# A nanobody on the strands of an MmpS family protein

The starting design was a nanobody that lay across the β-strands of its target, an MmpS family transport accessory protein from Streptomyces. All structures and outcomes here were computed, so they are predictions of binding rather than measurements.

Target sequence: MRYEVTGTAESVSIAYSTWQDGDQSTSQVTARSLPWTKEVTAKGFMKGATLGVTLGESGGEVACSVIVDDQPPRRATASGAFATATCSGS

Starting nanobody: QVQLVESGGRLVQTGGSLRLSCAASGDTSSIVQMGWFRQAPGKEREFVAAIIWALGVPYYADSVAGRFTISRDNAKNTVALQMNSLKPEDTAIYYCAAEAEGYDGGNVWYWGQGTQVTVSS

This is the structural model for those sequences.
Amino acid sequence: MRYEVTGTAESVSIAYSTWQDGDQSTSQVTARSLPWTKEVTAKGFMKGATLGVTLGESGGEVACSVIVDDQPPRRATASGAFATATCSGS
Amino acid sequence: QVQLVESGGRLVQTGGSLRLSCAASGDTSSIVQMGWFRQAPGKEREFVAAIIWALGVPYYADSVAGRFTISRDNAKNTVALQMNSLKPEDTAIYYCAAEAEGYDGGNVWYWGQGTQVTVSS
Repeated sequence: MRYEVTGTAESVSIAYSTWQDGDQSTSQVTARSLPWTKEVTAKGFMKGATLGVTLGESGGEVACSVIVDDQPPRRATASGAFATATCSGS
Repeated sequence: QVQLVESGGRLVQTGGSLRLSCAASGDTSSIVQMGWFRQAPGKEREFVAAIIWALGVPYYADSVAGRFTISRDNAKNTVALQMNSLKPEDTAIYYCAAEAEGYDGGNVWYWGQGTQVTVSS
């Protein structure tokens, strides 16, 4: 599966689901340039992935996407300072 | 519609600790994040800390990182802000805030009425 963040922000805070031995965990990263992409391997009882992106003080516009195999992408958008977009598979 | 009620603001001395609480009610299923902003006299409102609701992940302004901890109550729809090592610069009205999915495709911010925190030197 793949997480994507696109838009026109200077930096954004990104949080996303990962899996270890079937257990769901969360990773965080600050992206200083867009687009940002991450591929993860889902294991166990994964039903949907969650991707959160939060704009900083400077604002901007972002879109998140969660792409799982051959399913349609799950997308959301956010704009403005500190706004959050959340994309989840279920 | 989301309603937010803050509590816990009071006068404390420099180096002290204080815990703020905020309870959300109404259409809480639409919340995407919840947290705290603050506004000192003569300054613009600034971000303090928030939790991304779907992931349970906290994030902080640089000015409070390491001193403040935001947490989510297991009873749900409540966030708390633990403020340690308080400084006079932390004096402000602290507002609980929530960003929620709007009915017409945009997100909406909801705000509490604010709770005063005063840190004496």

Numbering runs sequentially along each chain, without an antibody scheme. The nanobody's CDR2 loop rested Leu55 on target Ala15, Tyr16 and Thr50, Val57 on Ala15, Thr26 and Gln28, and Tyr59 on Thr54. The backbone of its Pro58 hydrogen-bonded to target Gln28.

Nearby, framework Phe37 and Phe47 joined Trp109 of CDR3 around the target's Phe82. Gln33 of CDR1 hydrogen-bonded to target Thr84 and the Phe82 backbone, while Glu99 and Asn107 of CDR3 bonded to the Thr84 backbone.

Each round edited the nanobody that ranked best so far, called the incumbent.

## Round 1

Three edits came together: valine 32 to serine, leucine 55 to isoleucine and tyrosine 59 to leucine. The variant ranked far worse than the start and was dropped. Val32 in CDR1 had only grazed target Thr84 and Thr86, whereas Leu55 and Tyr59 had supplied CDR2 packing. No reliable pose emerged, so the loss could not be traced to any one edit.

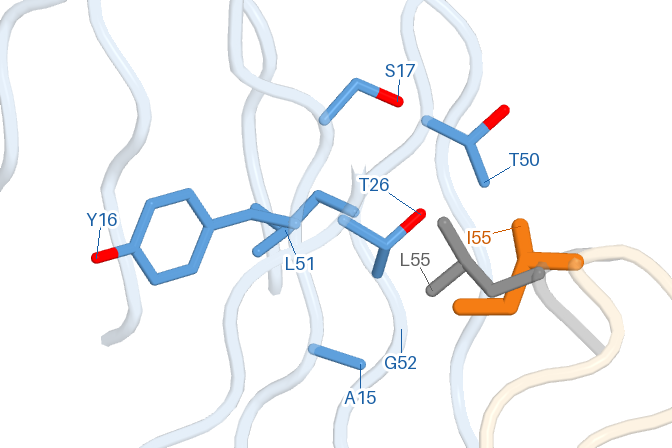
Leucine 55 to isoleucine near target Ala15, Tyr16 and Thr50, with the old side chain gray, the new one orange and target residues blue. Only one of the repeated predictions is pictured each time, with dashes for its possible hydrogen bonds; the text follows the consensus of the predictions, so the two can differ.

## Round 2

Changing glutamine 33 to valine, valine 57 to phenylalanine and glutamate 99 to serine produced a design that underperformed badly in silico. Its placement on the target was uncertain. Valine lacked the amide with which Gln33 had bonded, serine was shorter than the glutamate that had reached target Ala83 and Thr84, and phenylalanine added bulk beside target Ala15. Any of these might have hurt.

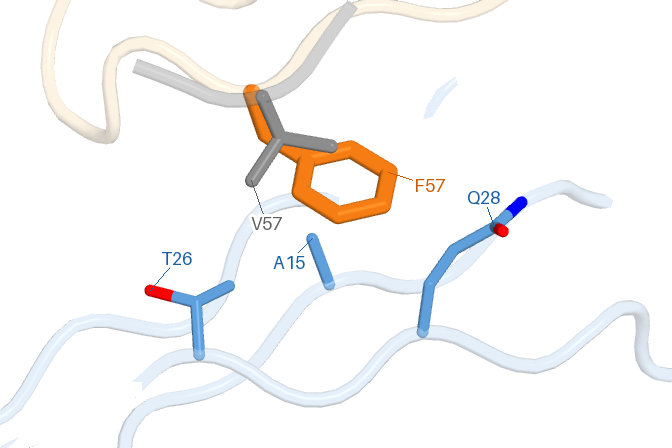
Valine 57 to phenylalanine, with target Ala15, Thr26 and Gln28.

## Round 3

Leucine 55 to isoleucine was paired with valine 57 to leucine. This too ranked far worse, leaving the start as incumbent. Both original residues had leaned on target Ala15, and the variant found no dependable pose. Since both edits preserved hydrophobic character, a mismatch of shape seemed the likelier problem.

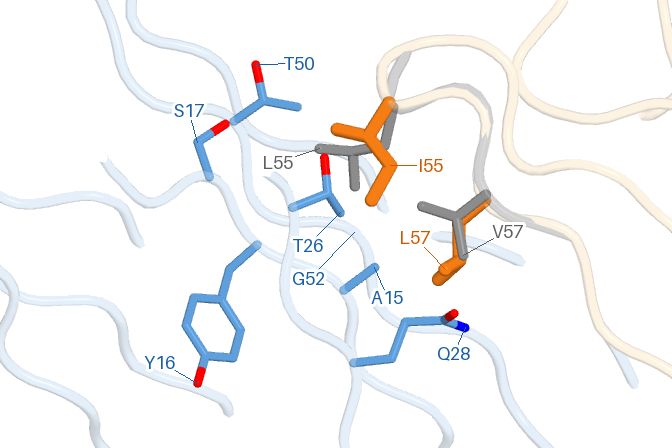
Leucine 55 to isoleucine and valine 57 to leucine, overlaid on the earlier pose near target Ala15, Thr26, Gln28 and Thr50.

## Round 4

The edits were leucine 55 to isoleucine, tyrosine 59 to phenylalanine and valine 108 to threonine. The variant ranked better, and all three were carried forward.

Ile55 kept leucine's contacts and also reached target Thr26, perhaps because its branch lies closer to the backbone. Phe59 still lay on target Thr54, Thr108 in CDR3 made no lasting contact, and the nanobody's Ala54 gained packing on target Thr86. Credit could not be divided, but isoleucine was evidently acceptable at 55, which cast suspicion on its companions in rounds 1 and 3.

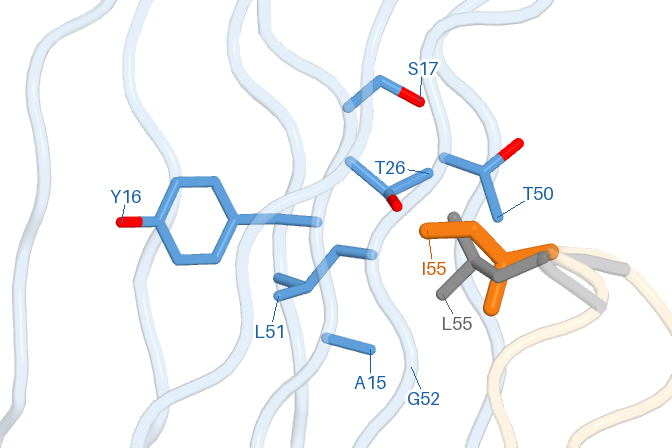
Leucine 55 to isoleucine, with target Ala15, Tyr16, Thr26 and Thr50.

## Round 5

A single edit, phenylalanine 59 to asparagine, outperformed the incumbent in silico and was kept. The ring had simply rested against target Thr54, while the new amide hydrogen-bonded to Ser13, Gln28 and Thr54. Asparagine can both donate and accept hydrogen bonds, and it probably suited this cluster of hydroxyl and amide groups better than a nonpolar ring could.

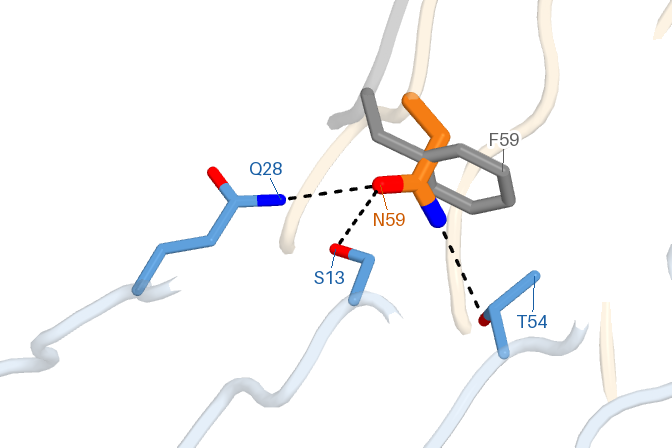
Phenylalanine 59 to asparagine among target Ser13, Gln28 and Thr54.

## Round 6

Valine 32 to leucine and proline 58 to glycine left the ranking about level, and neither was retained. Val32 by now packed on target Thr84, which leucine only brushed. Gly58 preserved the hydrogen bond to target Gln28, which came from the backbone and did not need proline's ring.

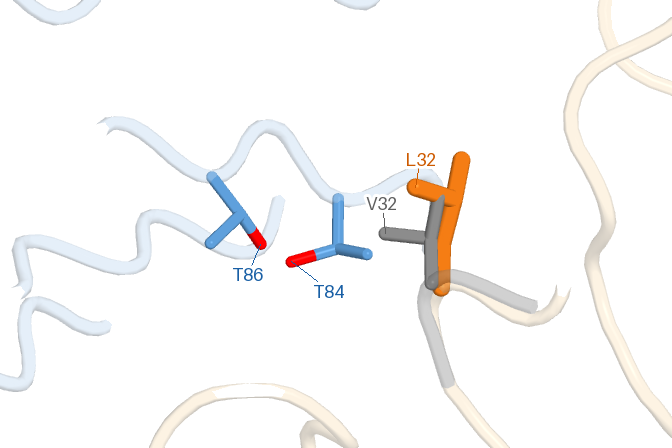
Valine 32 to leucine beside target Thr84 and Thr86.

## Round 7

With two CDR2 edits, alanine 54 to tyrosine and asparagine 59 to tyrosine, the design ranked far worse and was discarded. It could not be placed with confidence. Ala54 had sat against target Thr86, where a large ring may not have fitted, and Tyr59 gave up the amide that had bonded to target Ser13, Gln28 and Thr54.

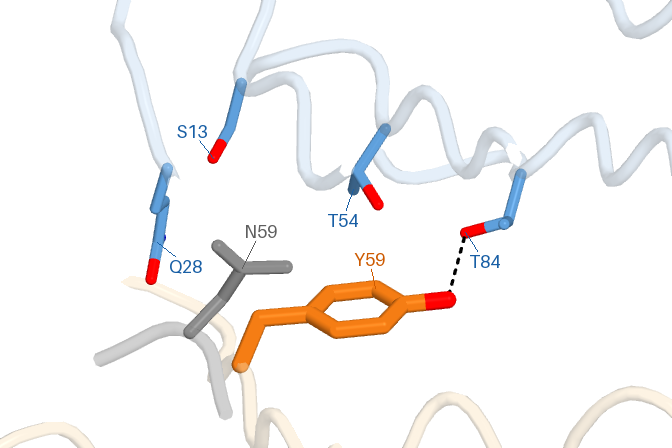
Asparagine 59 to tyrosine, with target Ser13, Gln28, Thr54 and Thr84.

## Round 8

This round combined proline 58 to alanine, glutamate 99 to leucine and threonine 108 to tyrosine. The ranking hardly moved, and the incumbent stayed. Ala58 barely met target Gln28, and Tyr108, like threonine, had no stable partner. Leu99 exchanged glutamate's hydrogen bond for packing on target Thr84 while still covering Ala83, suggesting that a negative charge was not essential there.

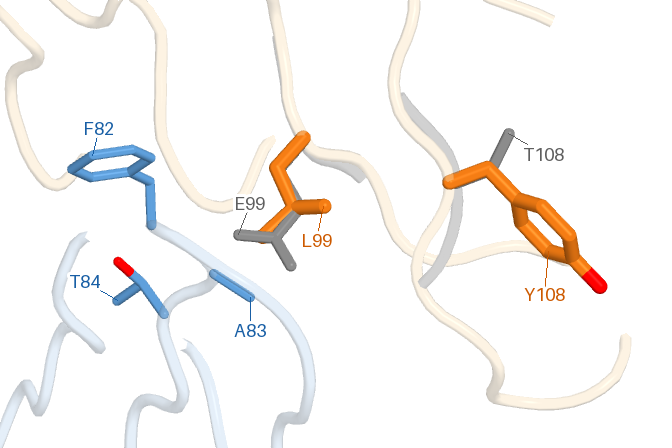
Glutamate 99 to leucine and threonine 108 to tyrosine, with target Phe82, Ala83 and Thr84.

## Round 9

Isoleucine 55 to leucine, asparagine 59 to tryptophan and glutamate 99 to serine together underperformed by a wide margin and were rejected.

Leu55 held target Ala15 and Thr50 but lost Tyr16 and Thr26. Trp59 lay against target Ser13, Thr54 and Phe82 without asparagine's hydrogen bonds. Ser99 fell out of contact, and the nanobody's Ile52 left target Thr84. Its Asn107 picked up target Ala83 and the Thr84 backbone, which apparently did not compensate.

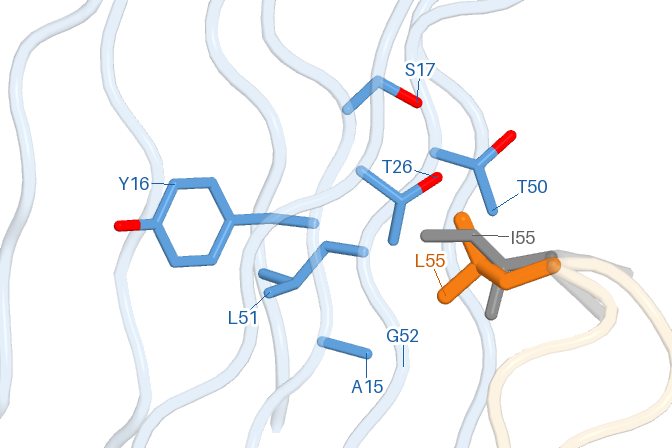
Isoleucine 55 to leucine near target Ala15, Tyr16, Thr26 and Thr50.

## Round 10

Two starting residues returned through isoleucine 55 to leucine and asparagine 59 to tyrosine. The result ranked far below the incumbent. Leu55 again lost target Tyr16 and Thr26, and Tyr59 scarcely reached Thr54. The nanobody also lost Val32's packing on target Thr84 and Pro58's bond to target Gln28. Thr108 was still present, so the earlier gains seemed to rest mainly on CDR2.

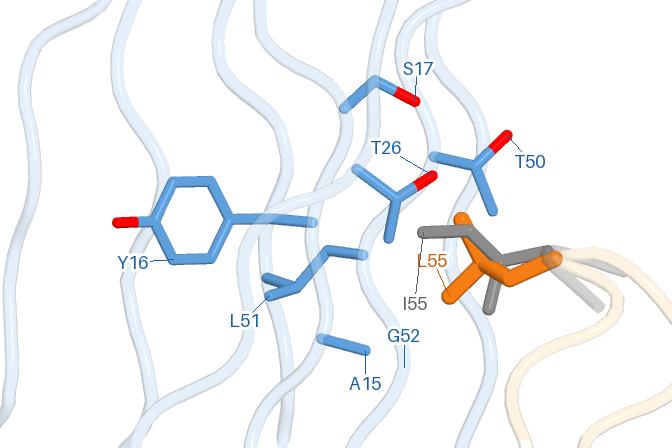
Isoleucine 55 to leucine, with target Ala15, Tyr16, Thr26 and Thr50 among the residues drawn.

## Round 11

The edits were asparagine 59 to histidine, glutamate 99 to aspartate and tryptophan 109 to tyrosine. Despite their conservative look, the variant ranked far worse and was set aside. No trustworthy pose was obtained. Histidine altered the geometry offered to target Ser13, Gln28 and Thr54, aspartate shortened the reach toward Thr84, and tyrosine offered Phe82 a smaller ring. Their separate costs remained unknown.

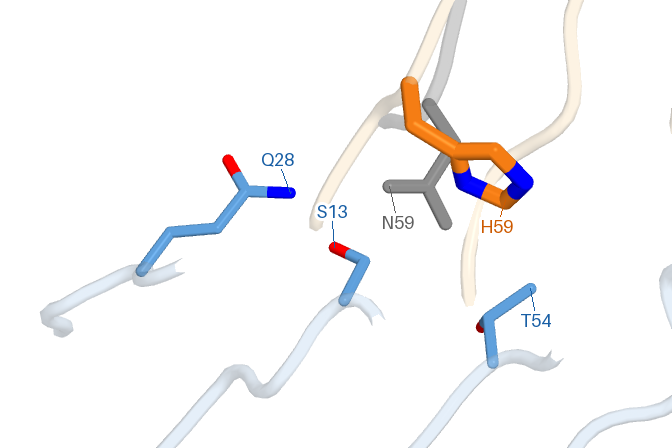
Asparagine 59 to histidine, superimposed on the earlier pose with target Ser13, Gln28 and Thr54.

## Round 12

Valine 32 to isoleucine and glycine 106 to arginine yielded a design that ranked better and became the incumbent. Ile32 packed on target Thr84 as valine had, keeping the β-branched shape and adding a carbon that may have improved the fit. Position 106 in CDR3 had no persistent target contact before or after. The contacts therefore did not reveal which edit helped.

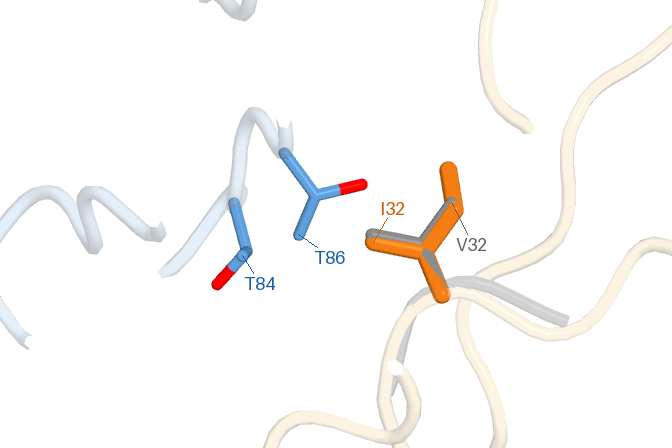
Valine 32 to isoleucine beside target Thr84 and Thr86.

## Round 13

Proline 58 to phenylalanine, made alone, ranked worse and was not kept. The backbone bond to target Gln28 survived, but the ring found no partner, and the nanobody's Ile52 lost its packing on target Gly52. Because glycine and alanine had been tolerated in combinations, added bulk was a more plausible cause than the loss of proline.

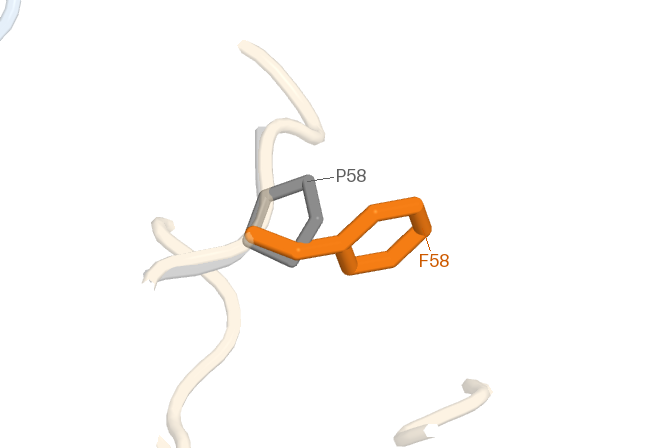
Proline 58 to phenylalanine, with no target residue near enough to be drawn.

## Round 14

After the lone edit of glutamate 99 to glycine, the design underperformed the incumbent in silico and was dropped. Glycine surrendered both the packing on target Ala83 and the bond to the Thr84 backbone, although the nanobody's Asn107 took up similar contacts. Read alongside leucine in round 8, this suggested that position 99 needed a side chain long enough to reach the strand.

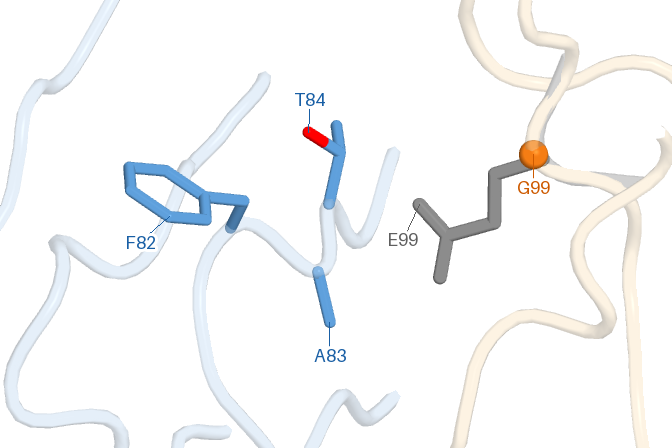
Glutamate 99 to glycine, with target Phe82, Ala83 and Thr84.

## Round 15

Glutamate 101 to arginine ranked about the same, so the incumbent stood. Neither side chain at this CDR3 position engaged the target steadily, which probably explained why reversing the charge mattered so little. The nanobody's Ile52 again slipped off target Gly52, so that loss alone was unlikely to account for round 13.

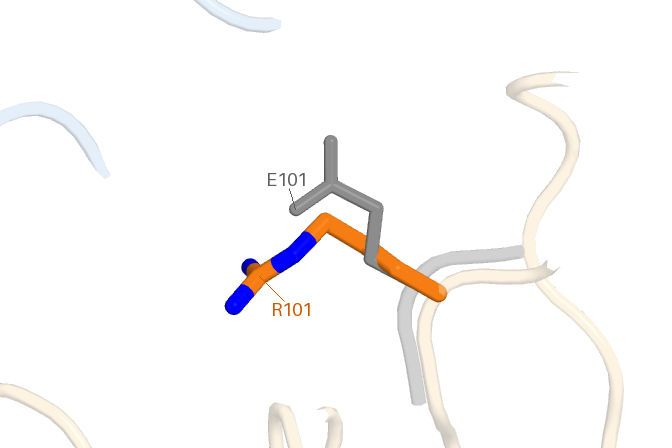
Glutamate 101 to arginine, with no target residue within drawing distance.

## Round 16

Isoleucine 32 to threonine was combined with asparagine 59 to arginine. The pair ranked far worse and was discarded. Thr32 only skimmed target Thr84 and Thr86. Arg59 lay against target Ser13 and Thr54 without reproducing asparagine's hydrogen bonds, perhaps because it was too long. The nanobody's Pro58 also lost its bond to target Gln28, though Asn107 gained one to the target's Thr84 backbone.

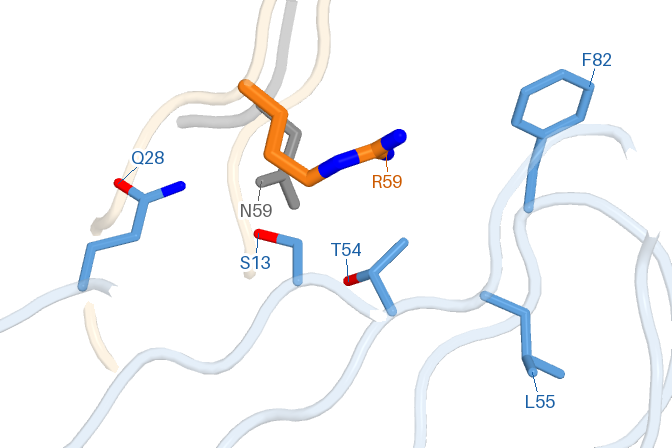
Asparagine 59 to arginine, with the target's Ser13, Gln28, Thr54, Leu55 and Phe82.

## The resulting design and its target

The best design came from round 12. It carried Ile32, Ile55, Asn59, Arg106 and Thr108, had a confidently predicted interface, and ranked far better than the start.

Final nanobody: QVQLVESGGRLVQTGGSLRLSCAASGDTSSIIQMGWFRQAPGKEREFVAAIIWAIGVPNYADSVAGRFTISRDNAKNTVALQMNSLKPEDTAIYYCAAEAEGYDGRNTWYWGQGTQVTVSS

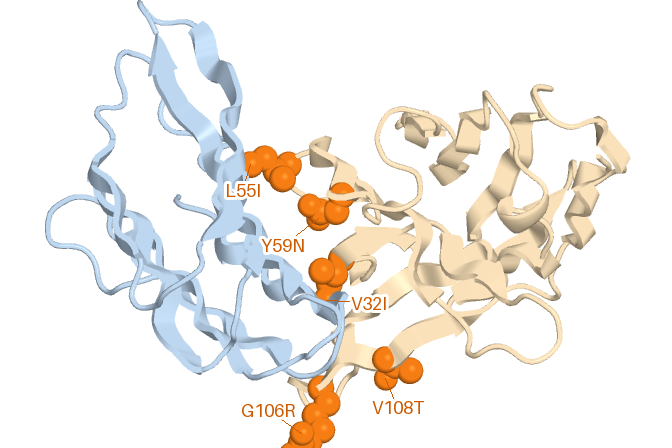
The whole final complex, with the target pale blue, the nanobody pale orange and side chains that differ from the start as orange spheres.

The predictions favored a short, neutral amide at nanobody position 59, facing target Ser13, Gln28 and Thr54. Asparagine there was the only gain isolated to one edit, and every variant that replaced it with something larger ranked far worse, though always alongside other edits.

Compact β-branched hydrophobic residues were favored on the strands: Ile55 and Val57 around target Ala15 and Thr26, and Ile32 against Thr84. Position 99 appeared to need reach toward target Ala83 and Thr84, which glutamate or leucine supplied. Nanobody Phe37, Phe47 and Trp109 around target Phe82, the bonding amide of Gln33, and Ile52 against target Gly52 and Thr84 also carried the modelled interface, although none was tested alone.

The predictions argued against a bulky ring at 58 and glycine at 99 and, less directly, against enlarging 54 or 57. Overall, they favored close-fitting nonpolar side chains on the strands, aromatic cover for the target's Phe82, and an amide matched to its polar cluster.